Edits to a minibinder against a ribosomal subunit interface protein

The starting design is a helical, 93-residue minibinder that rests its fourth and fifth helices against a ribosomal subunit interface protein from Pseudomonadota. The structures here are computed, and every change in binding is a prediction rather than a measurement.

Target sequence: MQVQLNTDKSIVGSPGLQQHVQQLLEHELKHLAKEITRIEVHLNDESSSRSGADDKRCLLEARVAKMQPFSAEHRASSIDLAINGAAEQLSRAVKSALEKTDTAAKRAVSIKHMDHGQAPE

Starting design: LVERLVEILPNIADNDERARAFIRFLERRGPDSIFNEFMDYFIREIPLDGSFRRSLPYLSGRVKEERDPERRRRLRRDFLEVAREQLRRLRRQ

Here is the predicted structure of the unmutated complex.
């Protein structure tokens, strides 16, 4: 999967950060690697606000093959925790959507090939 | 010593002031070497969730490389926040 990293002015982007973020997302989302083609990552450091807690934000925008785009957002006390939390939310959303699609496909095939069972329509 | 630091880490409150106080305490006792030893011990001895298995070594490397004291303090805090979350997850198991 392709990862594009965007940071705000308070976060120093670097080749090292890009590689780290890509490895984190590839690990967290490897079970969805066939479905997710691209992820845009937006990292913000909101520490200029008065709150010191949960001042890091991660927004993930994922392009999923043959489906609508997905997004997930998480705030945490560090960049790594923000990425982890957003990835977990994204994973649940994509899995849920795939399960609905798979169930609908199985039901359609079952109706087409099946003698009428006990489940009326 | 380092084992004791791991034992008290979950008791540090969920606010930035206590994390900074913990870092200042370590700096007074033998600055970079004690915190570095703590990080190495944590990574070696604590069961790590998958993404934290990547994050903690990355942050450890960043802490060890950073020469600006203020940036290094922020990186140390980031390590502590991930480490606390790992310990919190272990408690829920």
């Amino acid at each position: 999967m392709q990862v594009q990293l965007n940071t705000d002015k308070s976060i120093v982007g670097s080749p090292g950060l890009q590689q780290h973020v890509q490895q984190l997302l590839e690990h967290e989302l490897k079970h969805l690697a066939k479905e997710i083609t691209r992820i845009e990552v937006h990292l913000n450091d909101e520490s200029s606000s008065r709150s010191g807690a949960d001042d890091k934000r991660c927004l993930l925008e994922a392009r999923v093959a043959k489906m609508q785009p997905f997004s997930a957002e998480h705030r945490a006390s560090s960049i790594d925790l923000a990425i982890n939390g957003a990835a977990e939310q994204l994973s649940r959303a994509v899995k849920s959507a795939l399960e609905k699609t798979d169930t609908a496909a199985k039901r359609a095939v079952s109706i087409k090939h099946m003698d009428h069972g006990q489940a009326p329509e | 010593l380092v084992e004791r630091l791991v034992e008290i880490l979950p008791n540090i409150a969920d606010n930035d002031e206590r994390a900074r106080a913990f870092i200042r305490f370590l700096e007074r006792r033998g600055p970079d070497s004690i915190f570095n030893e703590f990080m190495d011990y944590f990574i070696r001895e604590i069961p790590l969730d998958g993404s934290f298995r990547r994050s903690l070594p990355y942050l450890s490397g960043r802490v060890k490389e950073e020469r600006d004291p203020e940036r290094r303090r922020r990186l140390r805090r980031d390590f502590l926040e991930v480490a606390r979350e790992q310990l919190r997850r272990l408690r829920r198991q």

The binder's fourth helix meets a helical stretch of the target from H20 to E28 and reaches across to target D80 and L81. Its fifth helix covers target S77, S78 and L81. Each mutant is built on the parent sequence, the best design up to that point, and compared with it. Residues belong to the binder unless marked as the target's.

The first mutant carries S51E and D78N. S51 hydrogen-bonds to target E28, and D78 rests on target S78. In comparison to the parent sequence, it shows a large loss of predicted affinity. No reliable pose emerges. Glutamate would bring a negative charge up to target E28, a plausible cause, though D78N may contribute.

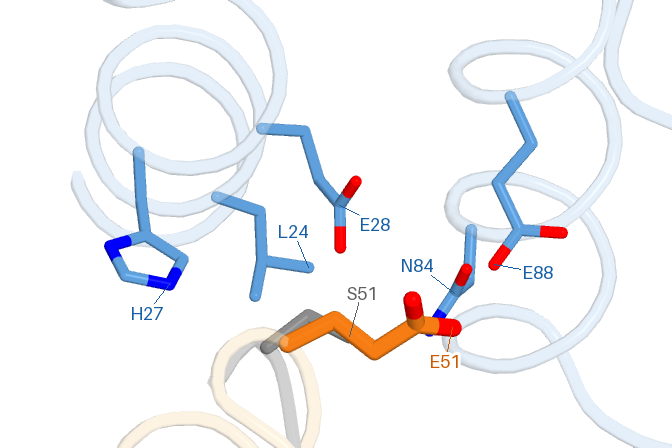
S51E laid onto the parent's pose near target H27 and E28, with the old side chain gray, the new one orange and target residues blue. The close-ups each come from a single predicted structure, whose polar contacts are dashed; the text counts only contacts that most of the models share.

S55T and Y58K alter a serine hydrogen-bonded to target D80 and a tyrosine lying against target H20. With these edits, the binder is expected to bind far less tightly, and its placement becomes uncertain. Threonine keeps a hydroxyl but adds a branch, while lysine gives up the ring; either could disturb the fit.

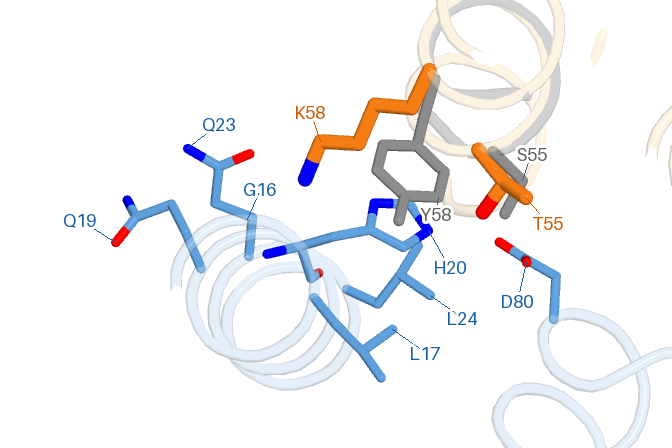
S55T and Y58K laid onto the parent's pose near target H20 and D80.

Y58F and L59F change the tyrosine on target H20 and a leucine that grazes target D80. If both are made, binding is likely to be much poorer. The model finds no convincing arrangement. Since the ring at 58 survives, the missing hydroxyl or extra bulk at 59 may be responsible.

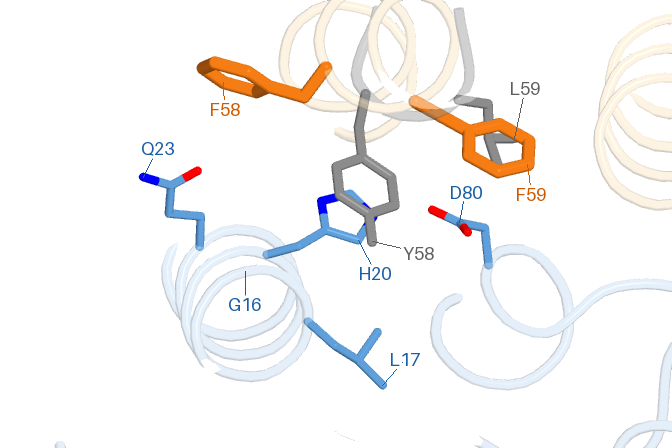
Y58F and L59F laid onto the parent's pose near target H20 and D80.

E81S and V82L sit in the fifth helix, where E81 hydrogen-bonds to target S77 and V82 contacts target L81. The pair sharply impairs predicted binding, leaving no trustworthy pose. Serine may be too short to reach its partner, or leucine too large for the valine's space.

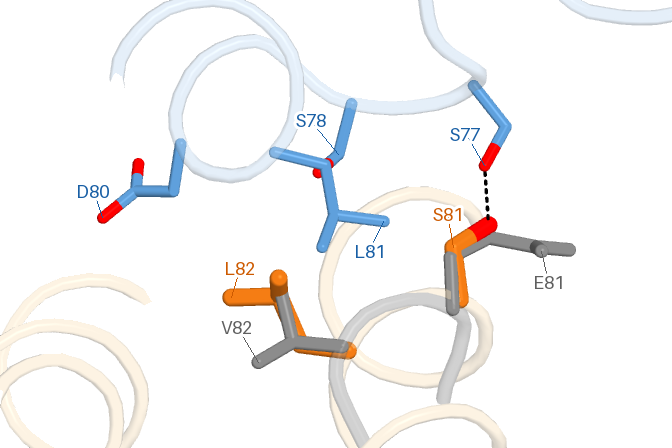
E81S and V82L beside target S77, S78 and L81.

R71N and E81A replace an arginine that skims target V12 and the glutamate bonded to target S77. Relative to the parent sequence, this binder shows essentially no change in predicted affinity. N71 still skims target V12, A81 brushes target S77, S78 and L81, and R77 no longer sits near the like charge of target K56. The hydrogen bond from E81 appears dispensable, which points suspicion at V82L in the previous mutant.

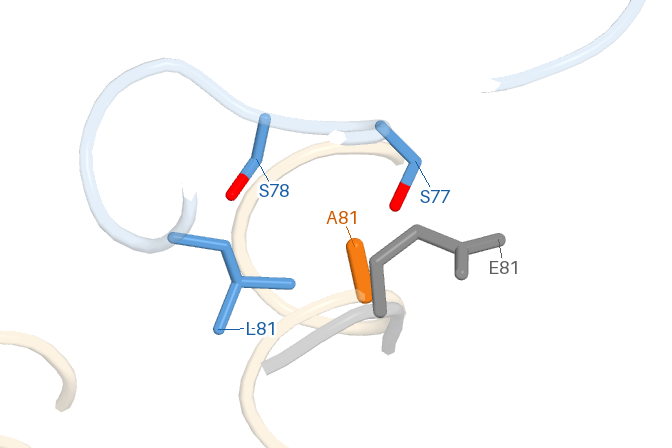
E81A beside target S77, S78 and L81.

S55L and Y58D return to the partners of target D80 and H20. With them, the binder is expected to bind much more weakly, and it cannot be placed with confidence. Leucine has no hydroxyl to offer target D80, and aspartate offers little surface to the histidine, so both edits are suspect.

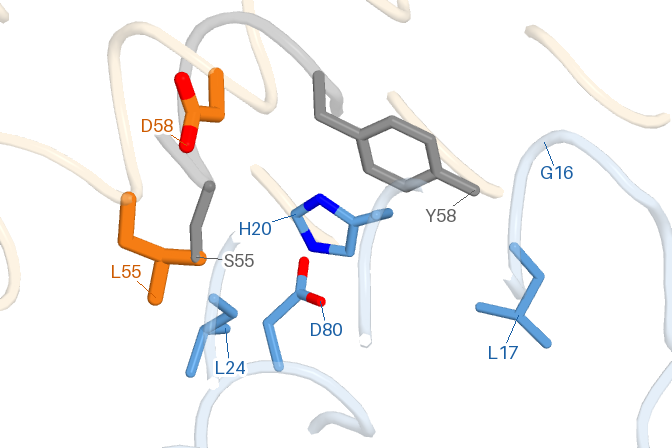
S55L and Y58D beside target H20, L24 and D80.

F52W enlarges a ring lying on target L81, and R71T replaces the arginine at the edge of target V12. If these edits are made, binding is likely to be comparable. W52 spreads over target D80, L81 and N84, T71 makes no lasting contact, and R77 again parts from target K56. There seems to be room for a larger ring at 52, without evident reward.

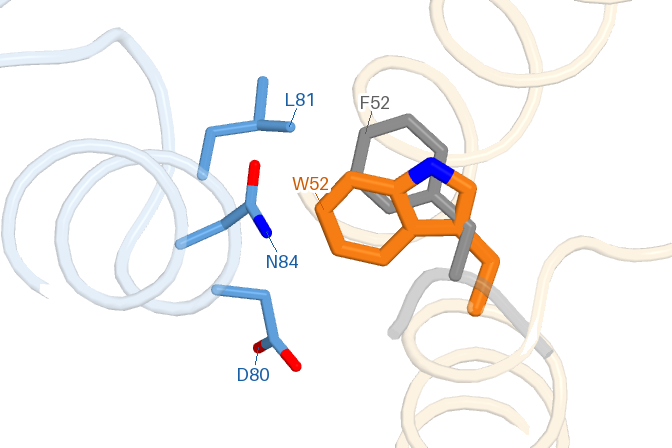
F52W beside target D80, L81 and N84.

S55K and L59I both concern target D80, which S55 hydrogen-bonds and L59 touches lightly. Together they greatly weaken modelled binding, and no dependable pose remains. Lysine could in principle pair with the aspartate, but may be too long for this spot; the branching of I59 could also matter.

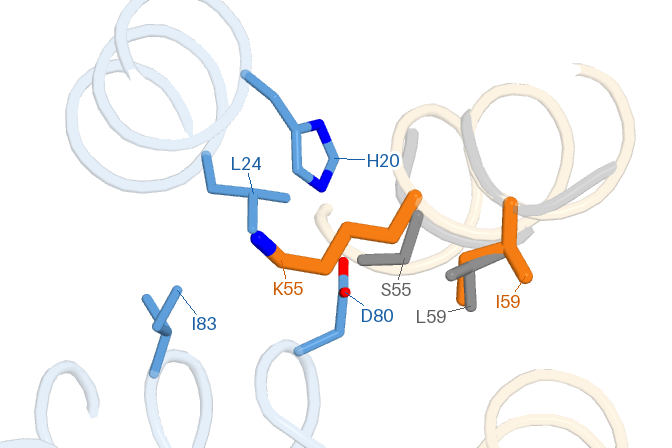
S55K and L59I laid onto the parent's pose near target L24 and D80.

E81D and V82I make small changes to the residues on target S77 and L81. Against the parent sequence, the mutant shows a loss of predicted affinity, and its pose is uncertain. As position 81 tolerates alanine, crowding by the extra carbon at 82 is a reasonable guess, though a poorly placed aspartate remains possible.

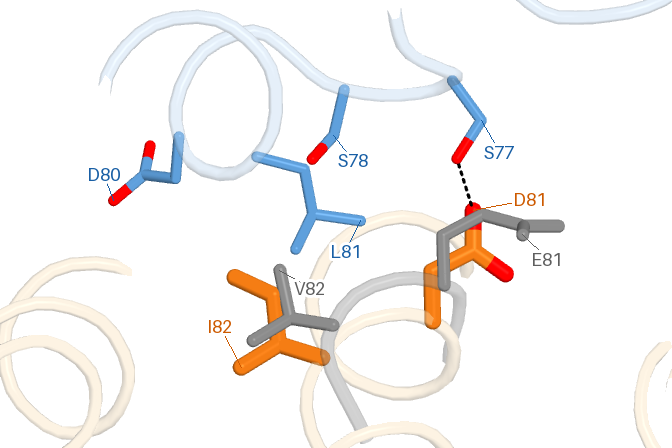
E81D and V82I beside target S77, S78 and L81.

P31S changes a loop residue with no steady target contact, and R54I changes an arginine lying across target Q23, L24 and H27. With these edits, the binder is expected to bind far more tightly, and it becomes the parent sequence. I54 meets the same three residues, while S31 stays clear. A compact hydrophobic side chain probably suits the surface around target L24 better than a flexible, charged one, although the loop edit's share is unknown.

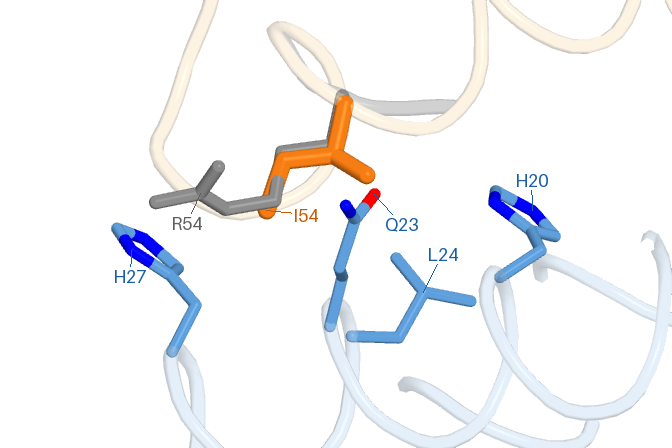
R54I beside target Q23, L24 and H27.

Y58R and E85N replace the tyrosine on target H20 and a glutamate resting on target L81. If both are made, binding is likely to be far poorer, with no settled pose. Arginine may be a poor substitute for the aromatic ring, and asparagine has less reach toward the leucine.

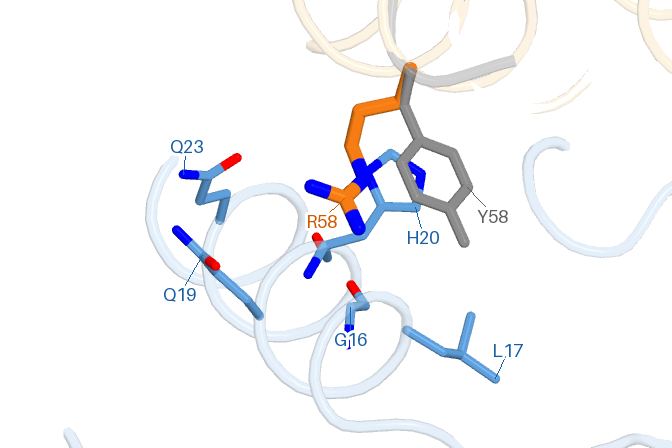
Y58R laid onto the parent's pose near target L17 and H20.

L59Q and E85D alter the light contact with target D80 and the packing against target L81. They are predicted to impair binding severely. Both new residues keep those partners, but S51 stops packing against target E28. The shorter acid or the polar residue at 59 may shift the helices, though the contacts hardly explain so large a loss.

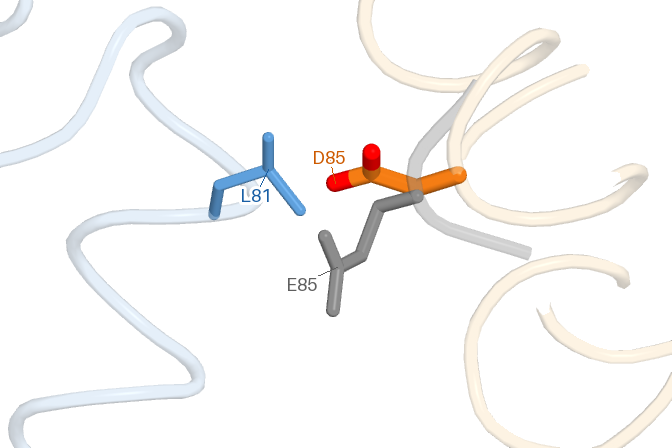
E85D beside target L81.

D16N changes a second-helix residue with no regular target contact, and S55Q changes the serine bonded to target D80. Compared with the parent sequence, the binder shows a steep fall in predicted affinity and has no credible pose. Every mutant that enlarges S55 fares badly, suggesting a tight space, although each carries another edit.

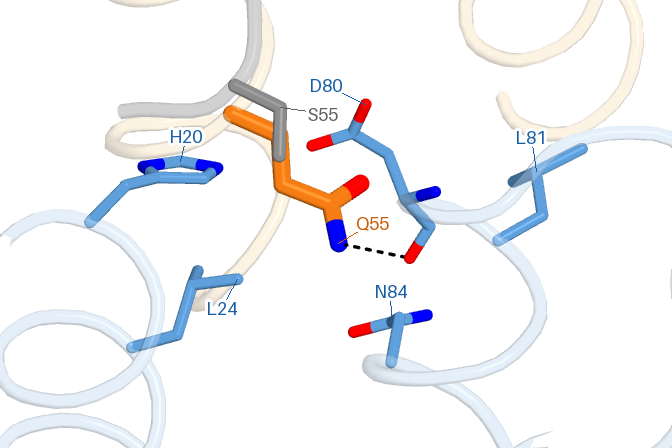
S55Q beside target L24, D80 and L81.

S31P restores the loop proline, away from the target, while Y58S removes the ring from target H20. With this pair, the binder is expected to bind much less tightly, and its position is unresolved. Lost packing on the histidine is the likelier reason, but the proline may undo some of the earlier gain.

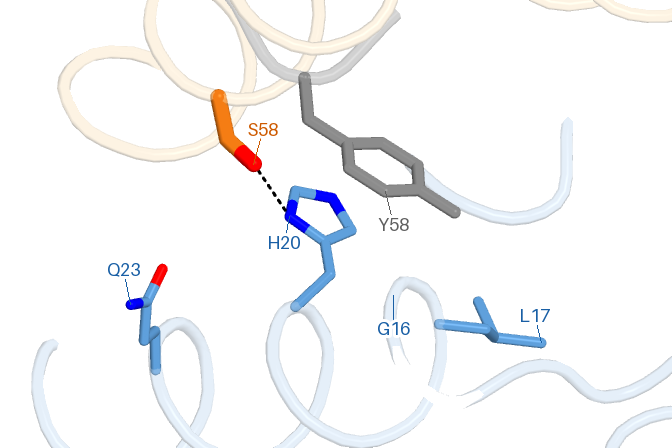
Y58S beside target L17 and H20.

V82L and R89F replace the valine on target L81 and an arginine that, in this parent, hydrogen-bonds to target N84. If they are made, binding is likely to be poorer. L82 contacts target D80 and L81, F89 has no lasting partner, F52 loses its hold on target L81, and R77 leaves target K56. The larger leucine may displace F52, and the lost hydrogen bond may add to the cost.

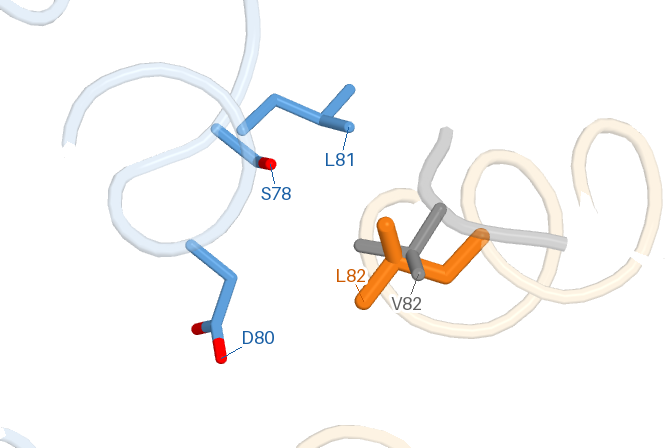
V82L beside target D80 and L81.

P10E changes a first-helix proline with no steady target contact, and R77G removes the arginine near target K56. The pair improves predicted binding and is carried forward. Neither new residue holds a contact, but the like-charge pairing is gone and R20 now rests on target A53. Reduced repulsion may help, yet other mutants lose that pairing without benefit, so the new contact or a steadier first helix could matter as well.

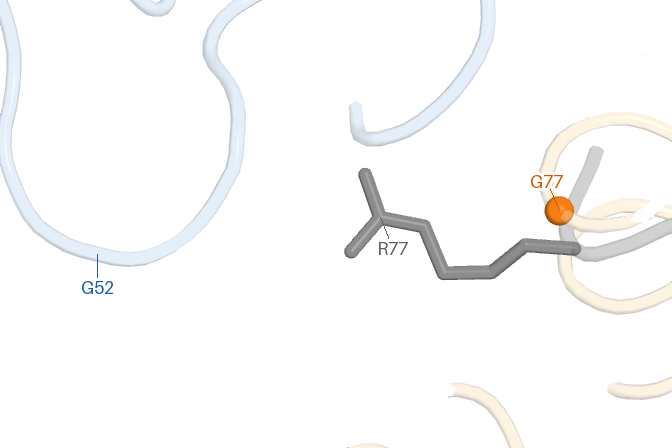
R77G near target G52.

This last mutant is the best overall. It carries P10E, P31S, R54I and R77G, has a confidently modelled interface and is predicted to bind far better than the starting design.

Final design: LVERLVEILENIADNDERARAFIRFLERRGSDSIFNEFMDYFIREIPLDGSFRISLPYLSGRVKEERDPERRRRLRGDFLEVAREQLRRLRRQ

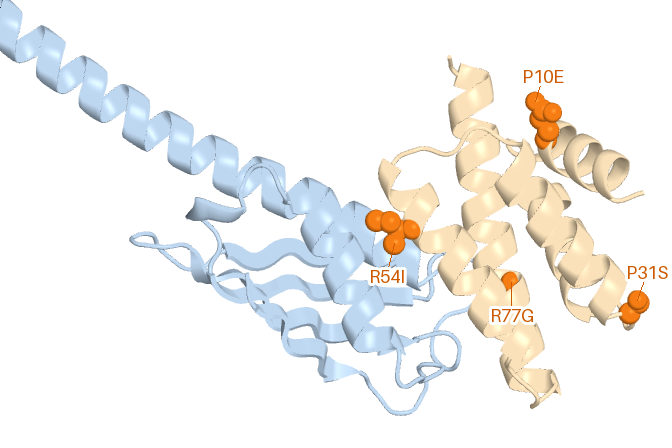
The final complex, with the target pale blue, the binder pale orange and side chains that differ from the start as orange spheres.

Because all edits come in pairs, preferences at single positions are inferences. The predictions favor a compact hydrophobic residue at 54 against target Q23, L24 and H27, small hydroxyl-bearing serines at 51 and 55 for target E28 and D80, and tyrosine at 58 against target H20. Around target L81, they favor an aromatic ring at 52, valine at 82 and glutamate at 85. Leucine is best kept at 59, while 71 and 81 allow some change. In the final model, D78 rests on target S78, R62 hydrogen-bonds to target S14 and R74 forms a salt bridge with target D45. The predictions argue against an acid facing target E28, larger side chains at 55 or 82, a shorter one at 85 and any of the tested replacements for Y58. More tentatively, they favor keeping positive charge away from target K56.